The target is the damage-inducible protein DinB from Bacillaceae.

Target sequence: MYIKNVIHQLSLCVESVFEMMEMINEEDLHFRPIDDKKSIGELVQHVCELIGADLEIMRGTSQEMMANYYTKVKCSTLDEMKSLLQKNVHDLNEIFFNMKDEELFEKTTSYWGLQYSRFEWLLEILVHFTHHRAQLHMQLVQKKGNINIQLF

Starting nanobody, numbered sequentially along the chain: EVQVVESGGGLVQPGGSLRLSCAASGFKRIFILYDIGWYRQAPGNQHERVAIISDDMDTEYPDSVKGRFTISRDNAKNTGYLQMNSLKSEDTAVYYCATNYALVPESDDEYWGQGTQVTVSS

Structure prediction before any mutation:
């Protein structure tokens, strides 16, 4: 089943992010190699929240309510970020795992007018997460040198 | 080798308490990503689930033990716990710990312990 394959690939990406987070200490969170770009801590927050954010956008959440979402899910600690990521994966699984093809291929519209089927939103989430995982991996390597994490 | 080992069983009087532990080792994946469940089986009966704690810390209990049993976990020690209070003779059973990978629905990544005996008797 194609939903199960996408969920499986996402789970591999999420697992590797947990492995990266186990290597991050509190001092690392403030590391910012480029002044106008995210620190490691800001990037971890973004990686952990983006699944939930894209699910809200897929649901048709307004721009104003997305601002409320980002405030609501803002974390203060690495442990909170881990919990946020776990919650978001469970929410995604609950929404998609048993979804029938009729609903899966219905289109929804983002608050800025982008239309995707729910299946394309699921693929977008995988791509989006993987992109930011790559950014996090590179910043962690910059801070700590070579790290032994299996990405694929 | 992946191992799940229960401990803390024993003989206790009605109204007493026991704390069971579930120690996990040898996991290839990070333990925080597993659900932990406690099950029990009395002679002649089927397994009964008595508690689950998810990887994101949600808990569920059947009515038969709700309010008396509390499941918890210590992810730093790769260990789950079942605090059993106000024990009754019908709680007598072999108690099993089981773990299941939580990031993929219907995962076959599941491990069971060998069980620990709990006996509630005067």

All structures and binding outcomes here are computed predictions, and none were measured.

## Mutant 1

Does arginine in place of Ile32 make this nanobody a better binder?

Result: No, it is predicted to be a worse one. In the parent sequence, this CDR1 residue hydrogen-bonds through its backbone to the target's Gln86. The mutant cannot be placed reliably on DinB, so its contacts offer no explanation.

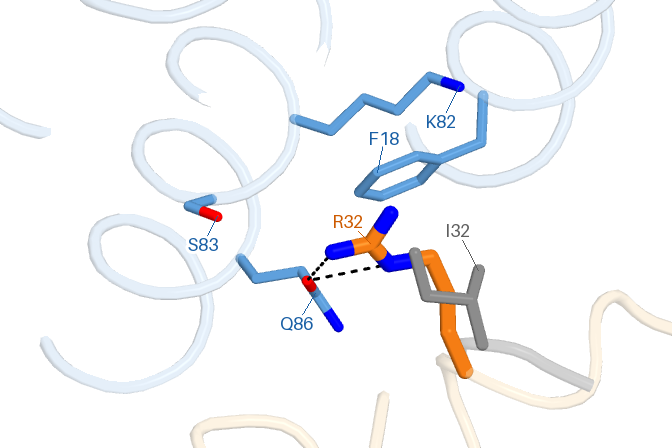
Arginine in place of Ile32 near target Phe18, Lys82 and Gln86, with the old side chain gray, the new one orange and target residues blue. These views use one predicted model apiece and draw its polar contacts as dashes; the text follows the consensus of the predictions, so the two can differ.

## Mutant 2

Evaluate lysine in place of Arg29 together with valine in place of Leu103: better binder, worse binder, or equivalent?

Result: Worse binder, as modelled. Arg29 in CDR1 forms a salt bridge with target Glu15, while Leu103 in CDR3 rests against target Val14 and Val89. The mutant's pose is uncertain. Both replacements may fall short of these partners, but their effects cannot be separated.

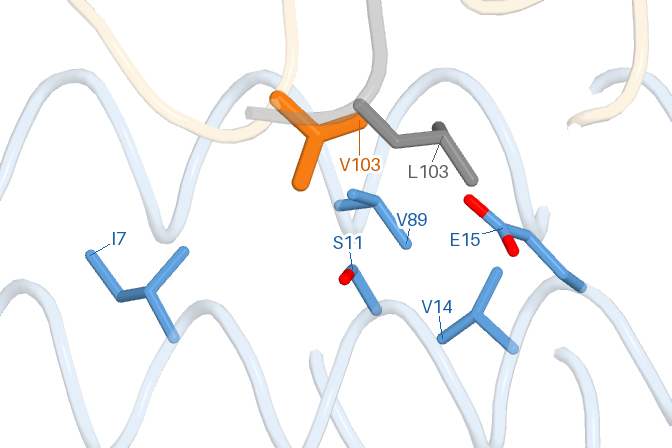
Valine in place of Leu103, near target Val14, Glu15 and Val89.

## Mutant 3

With glutamine in place of Leu103, does the nanobody still hold onto the target as well as before?

Result: No, it is predicted to hold on less well, and no clear binding mode emerges. Leucine's contact with the two target valines is hydrophobic, and a polar amide probably suits that patch poorly.

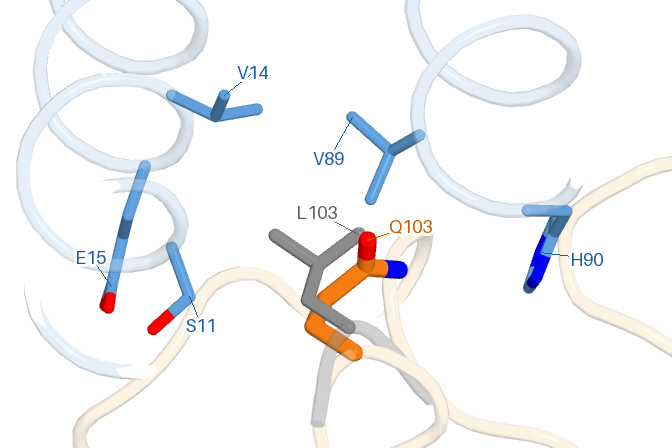
Glutamine in place of Leu103, overlaid on the parent's pose near target Val14 and Val89.

## Mutant 4

Does serine in place of Asp55 make a better binder?

Result: No, predicted binding is worse. Asp55 in CDR2 lies against target His90 and hydrogen-bonds to it, while its backbone bonds to target Gln86. Serine may not sustain the histidine contact in this parent sequence, though the mutant's placement is too uncertain to tell.

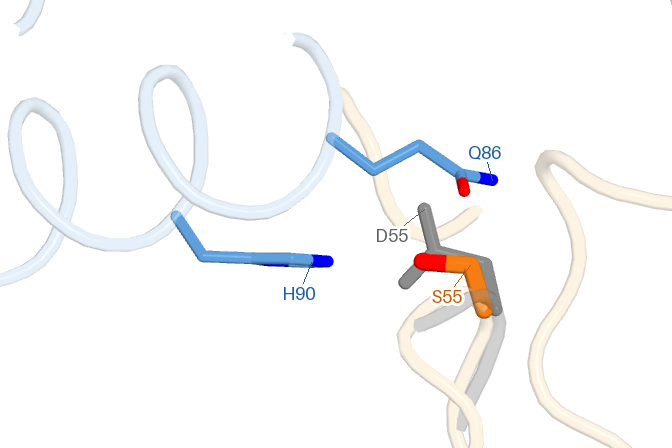
Serine in place of Asp55, overlaid on the parent's pose near target Gln86 and His90.

## Mutant 5

Evaluate threonine in place of Leu33: better, worse, or equivalent?

Result: A worse predicted binder, with no dependable pose. Leu33 in CDR1 leans on target Glu15 and Phe18. Threonine is shorter and more polar, so it likely covers the aromatic ring less well.

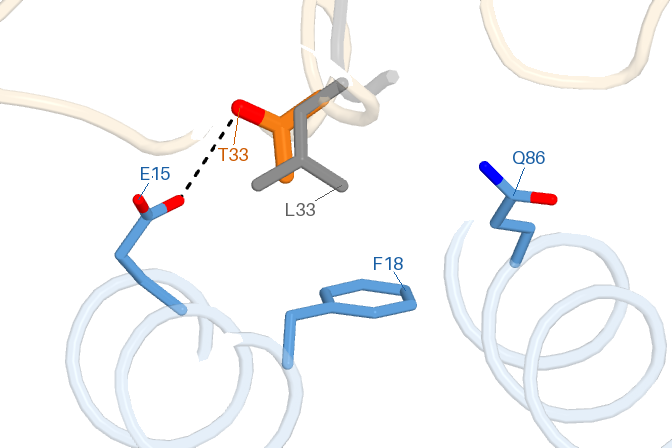
Threonine in place of Leu33, near target Glu15, Phe18 and Gln86.

## Mutant 6

With methionine in place of Glu106, does the nanobody hold on as well as before?

Result: No, it is expected to hold on less well. Glu106 in CDR3 touches target Phe97, which might seem a natural partner for methionine. Yet the mutant has no well-defined pose, and the contacts leave the loss unexplained.

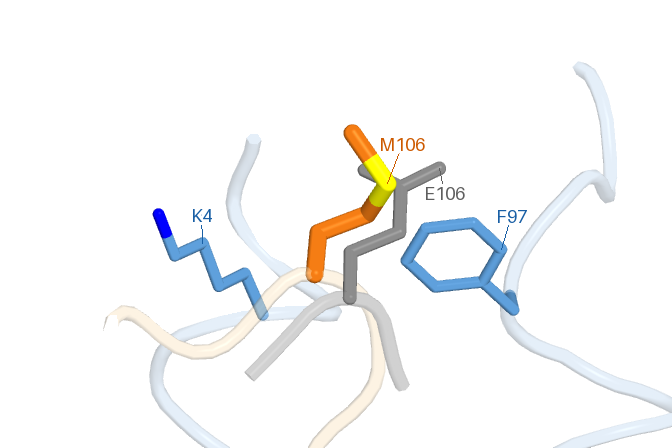
Methionine in place of Glu106, near target Lys4 and Phe97.

## Mutant 7

Does tyrosine in place of Asp56 make a better binder?

Result: Yes, a far better one by prediction. Asp56 in CDR2 contacts only target His90, whereas tyrosine also reaches target Lys87. Its broad ring plausibly suits both the histidine ring and lysine's hydrocarbon stem. Next door, the binder's Asp55 gains packing and a side-chain hydrogen bond with target Gln86. This mutant becomes the parent sequence.

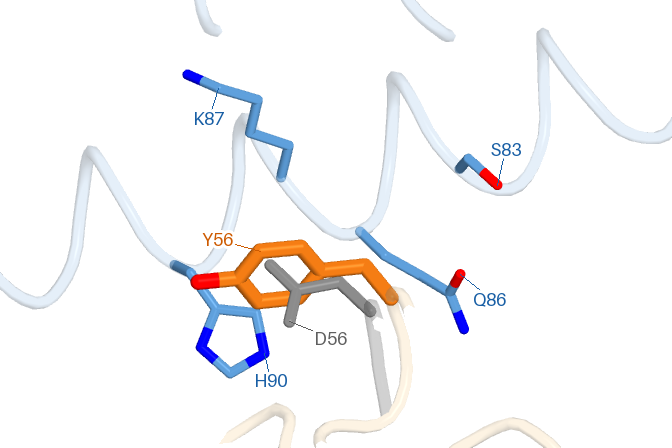
Tyrosine in place of Asp56, near target Gln86, Lys87 and His90.

## Mutant 8

Evaluate asparagine in place of Tyr56: better, worse, or equivalent?

Result: A far worse binder in the prediction, and one that cannot be docked with confidence. Asparagine is about the size of the original aspartate and probably too small to span target Lys87 and His90. Merely removing aspartate's charge therefore seems not to explain tyrosine's benefit.

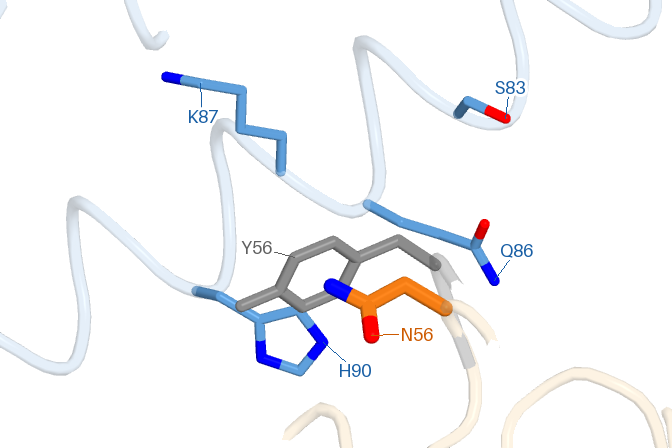
Asparagine in place of Tyr56, near target Lys87 and His90.

## Mutant 9

With valine in place of Ile32, does the nanobody hold on as well as before?

Result: Yes, about as well, as modelled. Valine keeps the backbone hydrogen bond to target Gln86 and adds contact with target Phe18, without a clear benefit. The two branched, hydrophobic side chains appear interchangeable here, and the parent sequence keeps Ile32.

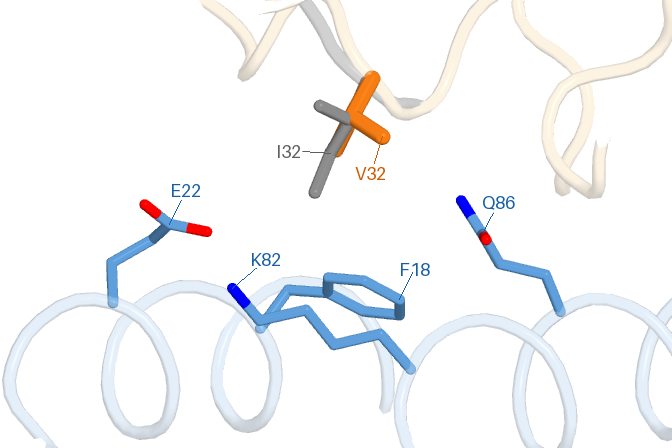
Valine in place of Ile32, near target Phe18 and Gln86.

## Mutant 10

Do asparagine in place of Tyr56 and glutamine in place of Val104 make a better binder?

Result: No, a far worse one is predicted, with an unresolved pose. Val104 in CDR3 only grazes target Ile7, His8, Ser11 and Asn93. Losing Tyr56 from target Lys87 and His90 is very costly by itself, so this pair reveals little about glutamine.

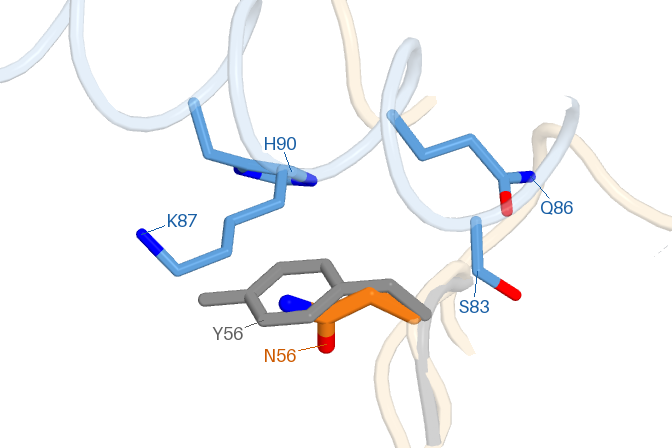
Asparagine in place of Tyr56, overlaid on the parent's pose near target Lys87 and His90.

## Mutant 11

Evaluate tyrosine in place of Asp55: better, worse, or equivalent?

Result: A much worse predicted binder. Asp55 sits against target Gln86, hydrogen-bonding through both backbone and side chain. A bulky ring may crowd this close approach, although there is no trustworthy pose to confirm it.

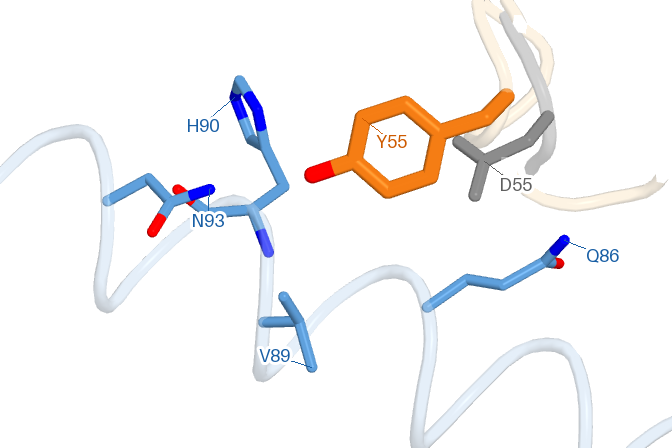
Tyrosine in place of Asp55, near target Gln86, Val89 and His90.

## Mutant 12

With methionine in place of Pro105, does the nanobody hold on as well as before?

Result: No, its computed hold is weaker. Methionine retains proline's contacts with target Asn93 and Phe97 and even adds target Glu94, so lost contacts are not the explanation. Proline's rigid ring may help keep CDR3 in shape.

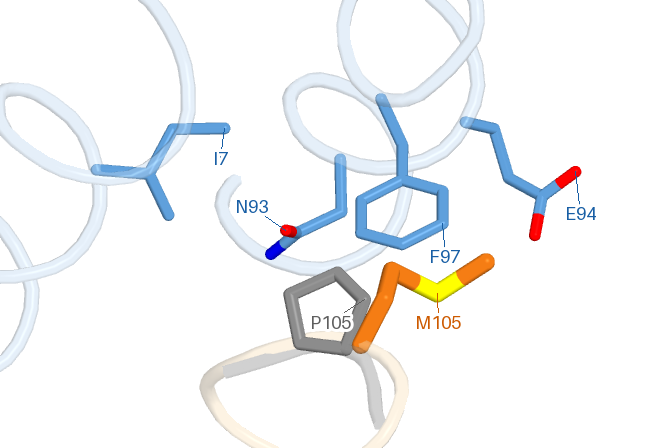
Methionine in place of Pro105, near target Asn93, Glu94 and Phe97.

## Mutant 13

Do glycine in place of Asp55 and aspartate in place of Glu106 make a better binder?

Result: No, predicted binding is about the same. Glycine gives up the hydrogen bonds to target Gln86 and only brushes it. Meanwhile, Asp106 stays against target Phe97 and forms a salt bridge with target Lys4, and the binder's Tyr56 gains contact with target Ser83. Gains and losses may cancel. Neither substitution is carried forward.

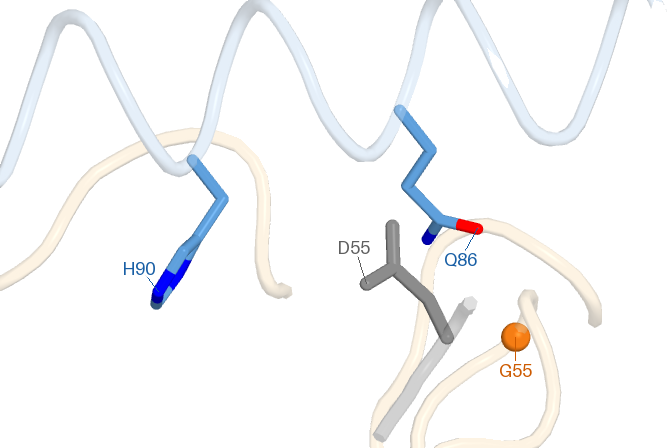
Glycine in place of Asp55, near target Gln86 and His90.

## Mutant 14

Evaluate lysine in place of Tyr56: better, worse, or equivalent?

Result: Far worse in the prediction, with no settled placement. Lysine lacks the flat ring that lies against target Lys87 and His90, and its positive charge may be repelled by that same Lys87.

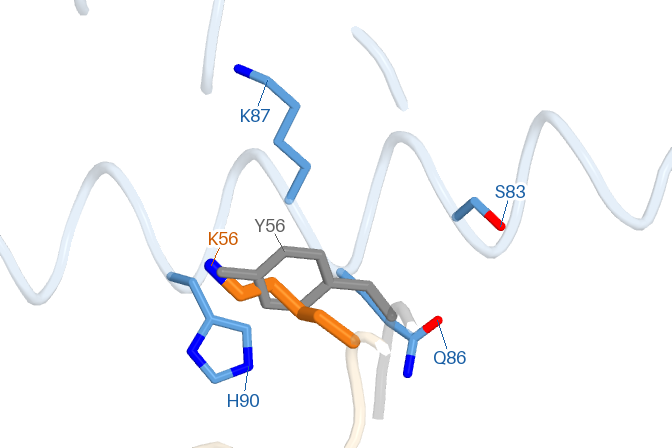
Lysine in place of Tyr56, near target Lys87 and His90.

## Mutant 15

With arginine in place of Ile32, now alongside Tyr56, does the nanobody hold on as well as before?

Result: Yes, and it is predicted to hold on better. Arginine keeps the backbone bond to target Gln86 and adds side-chain hydrogen bonds to target Ser83, Gln86 and the backbone of Asp79. It also forms a salt bridge with that aspartate and lies along target Gln86 and Lys82, despite the lysine's like charge. The binder's Leu33 trades contact with target Glu15 for Gln86.

The same substitution is unfavorable in mutant 1, which differs only at position 56. Tyrosine there may steady the complex enough for arginine to reach these partners. This mutant becomes the parent sequence.

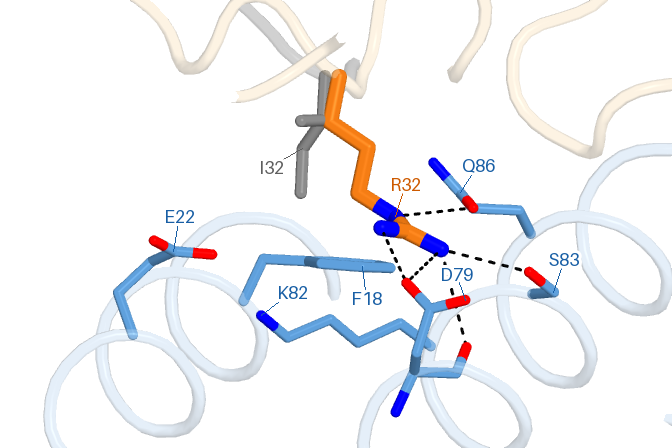
Arginine in place of Ile32, near target Asp79, Lys82, Ser83 and Gln86.

## Mutant 16

Do lysine in place of Asn100 and tryptophan in place of Val104 make a better binder?

Result: Yes, they are predicted to. In CDR3, tryptophan turns valine's glancing touch into packing against target Lys4, Ile7, His8 and Phe97, a patch that plausibly suits a large ring. The binder's Glu106 gains a salt bridge with target Lys4, and its Ile30 reaches target Glu22. Position 100 has no consistent target contact before or after, but it could influence the loop, so the credit belongs to the pair. Both are kept.

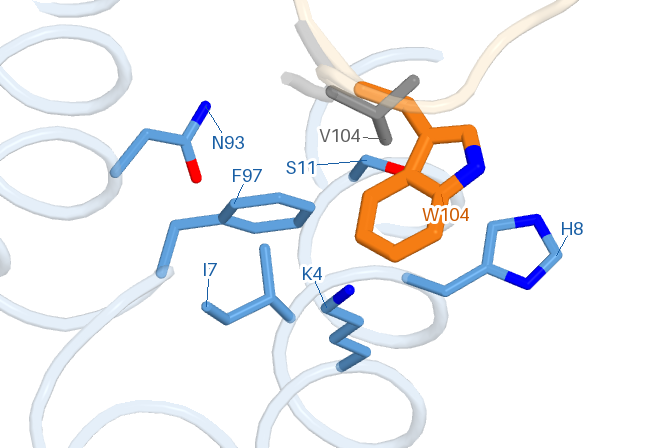
Tryptophan in place of Val104, near target Lys4, Ile7, His8 and Phe97.

## What DinB wants from a binder

The best design is mutant 16, which carries Arg32, Tyr56, Lys100 and Trp104. It has a confidently modelled interface and is predicted to bind far better than the starting nanobody.

Final sequence: EVQVVESGGGLVQPGGSLRLSCAASGFKRIFRLYDIGWYRQAPGNQHERVAIISDYMDTEYPDSVKGRFTISRDNAKNTGYLQMNSLKSEDTAVYYCATKYALWPESDDEYWGQGTQVTVSS

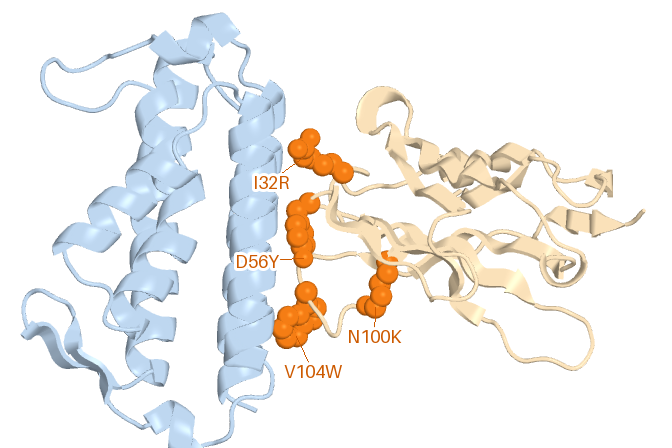
The whole final complex, with DinB pale blue, the nanobody pale orange and side chains that differ from the start as orange spheres.

The predictions most strongly favor tyrosine at binder position 56, lying against Gln86, Lys87 and His90 on a target helix. With that ring present, they favor arginine at 32, long enough to reach target Asp79. Aspartate at 55 suits target Gln86, although glycine is tolerated when paired with aspartate at 106.

Elsewhere, the favored design keeps hydrophobic Ile30 and Leu33 against target Phe18, Leu103 against target Val14 and Val89, and rigid Pro105 against target Asn93 and Phe97. Tryptophan at 104, introduced together with lysine at 100, extends this packing. The binder's Arg29 and Tyr101 supply polar partners for target Glu15, and an acidic residue at 106 meets target Lys4.

The predictions disfavor aspartate, asparagine or lysine at binder position 56, polar replacements for the leucines at 33 and 103, serine or tyrosine at 55, and methionine at 105 or 106. As position 32 shows, each preference may depend on the parent sequence in which it is tested.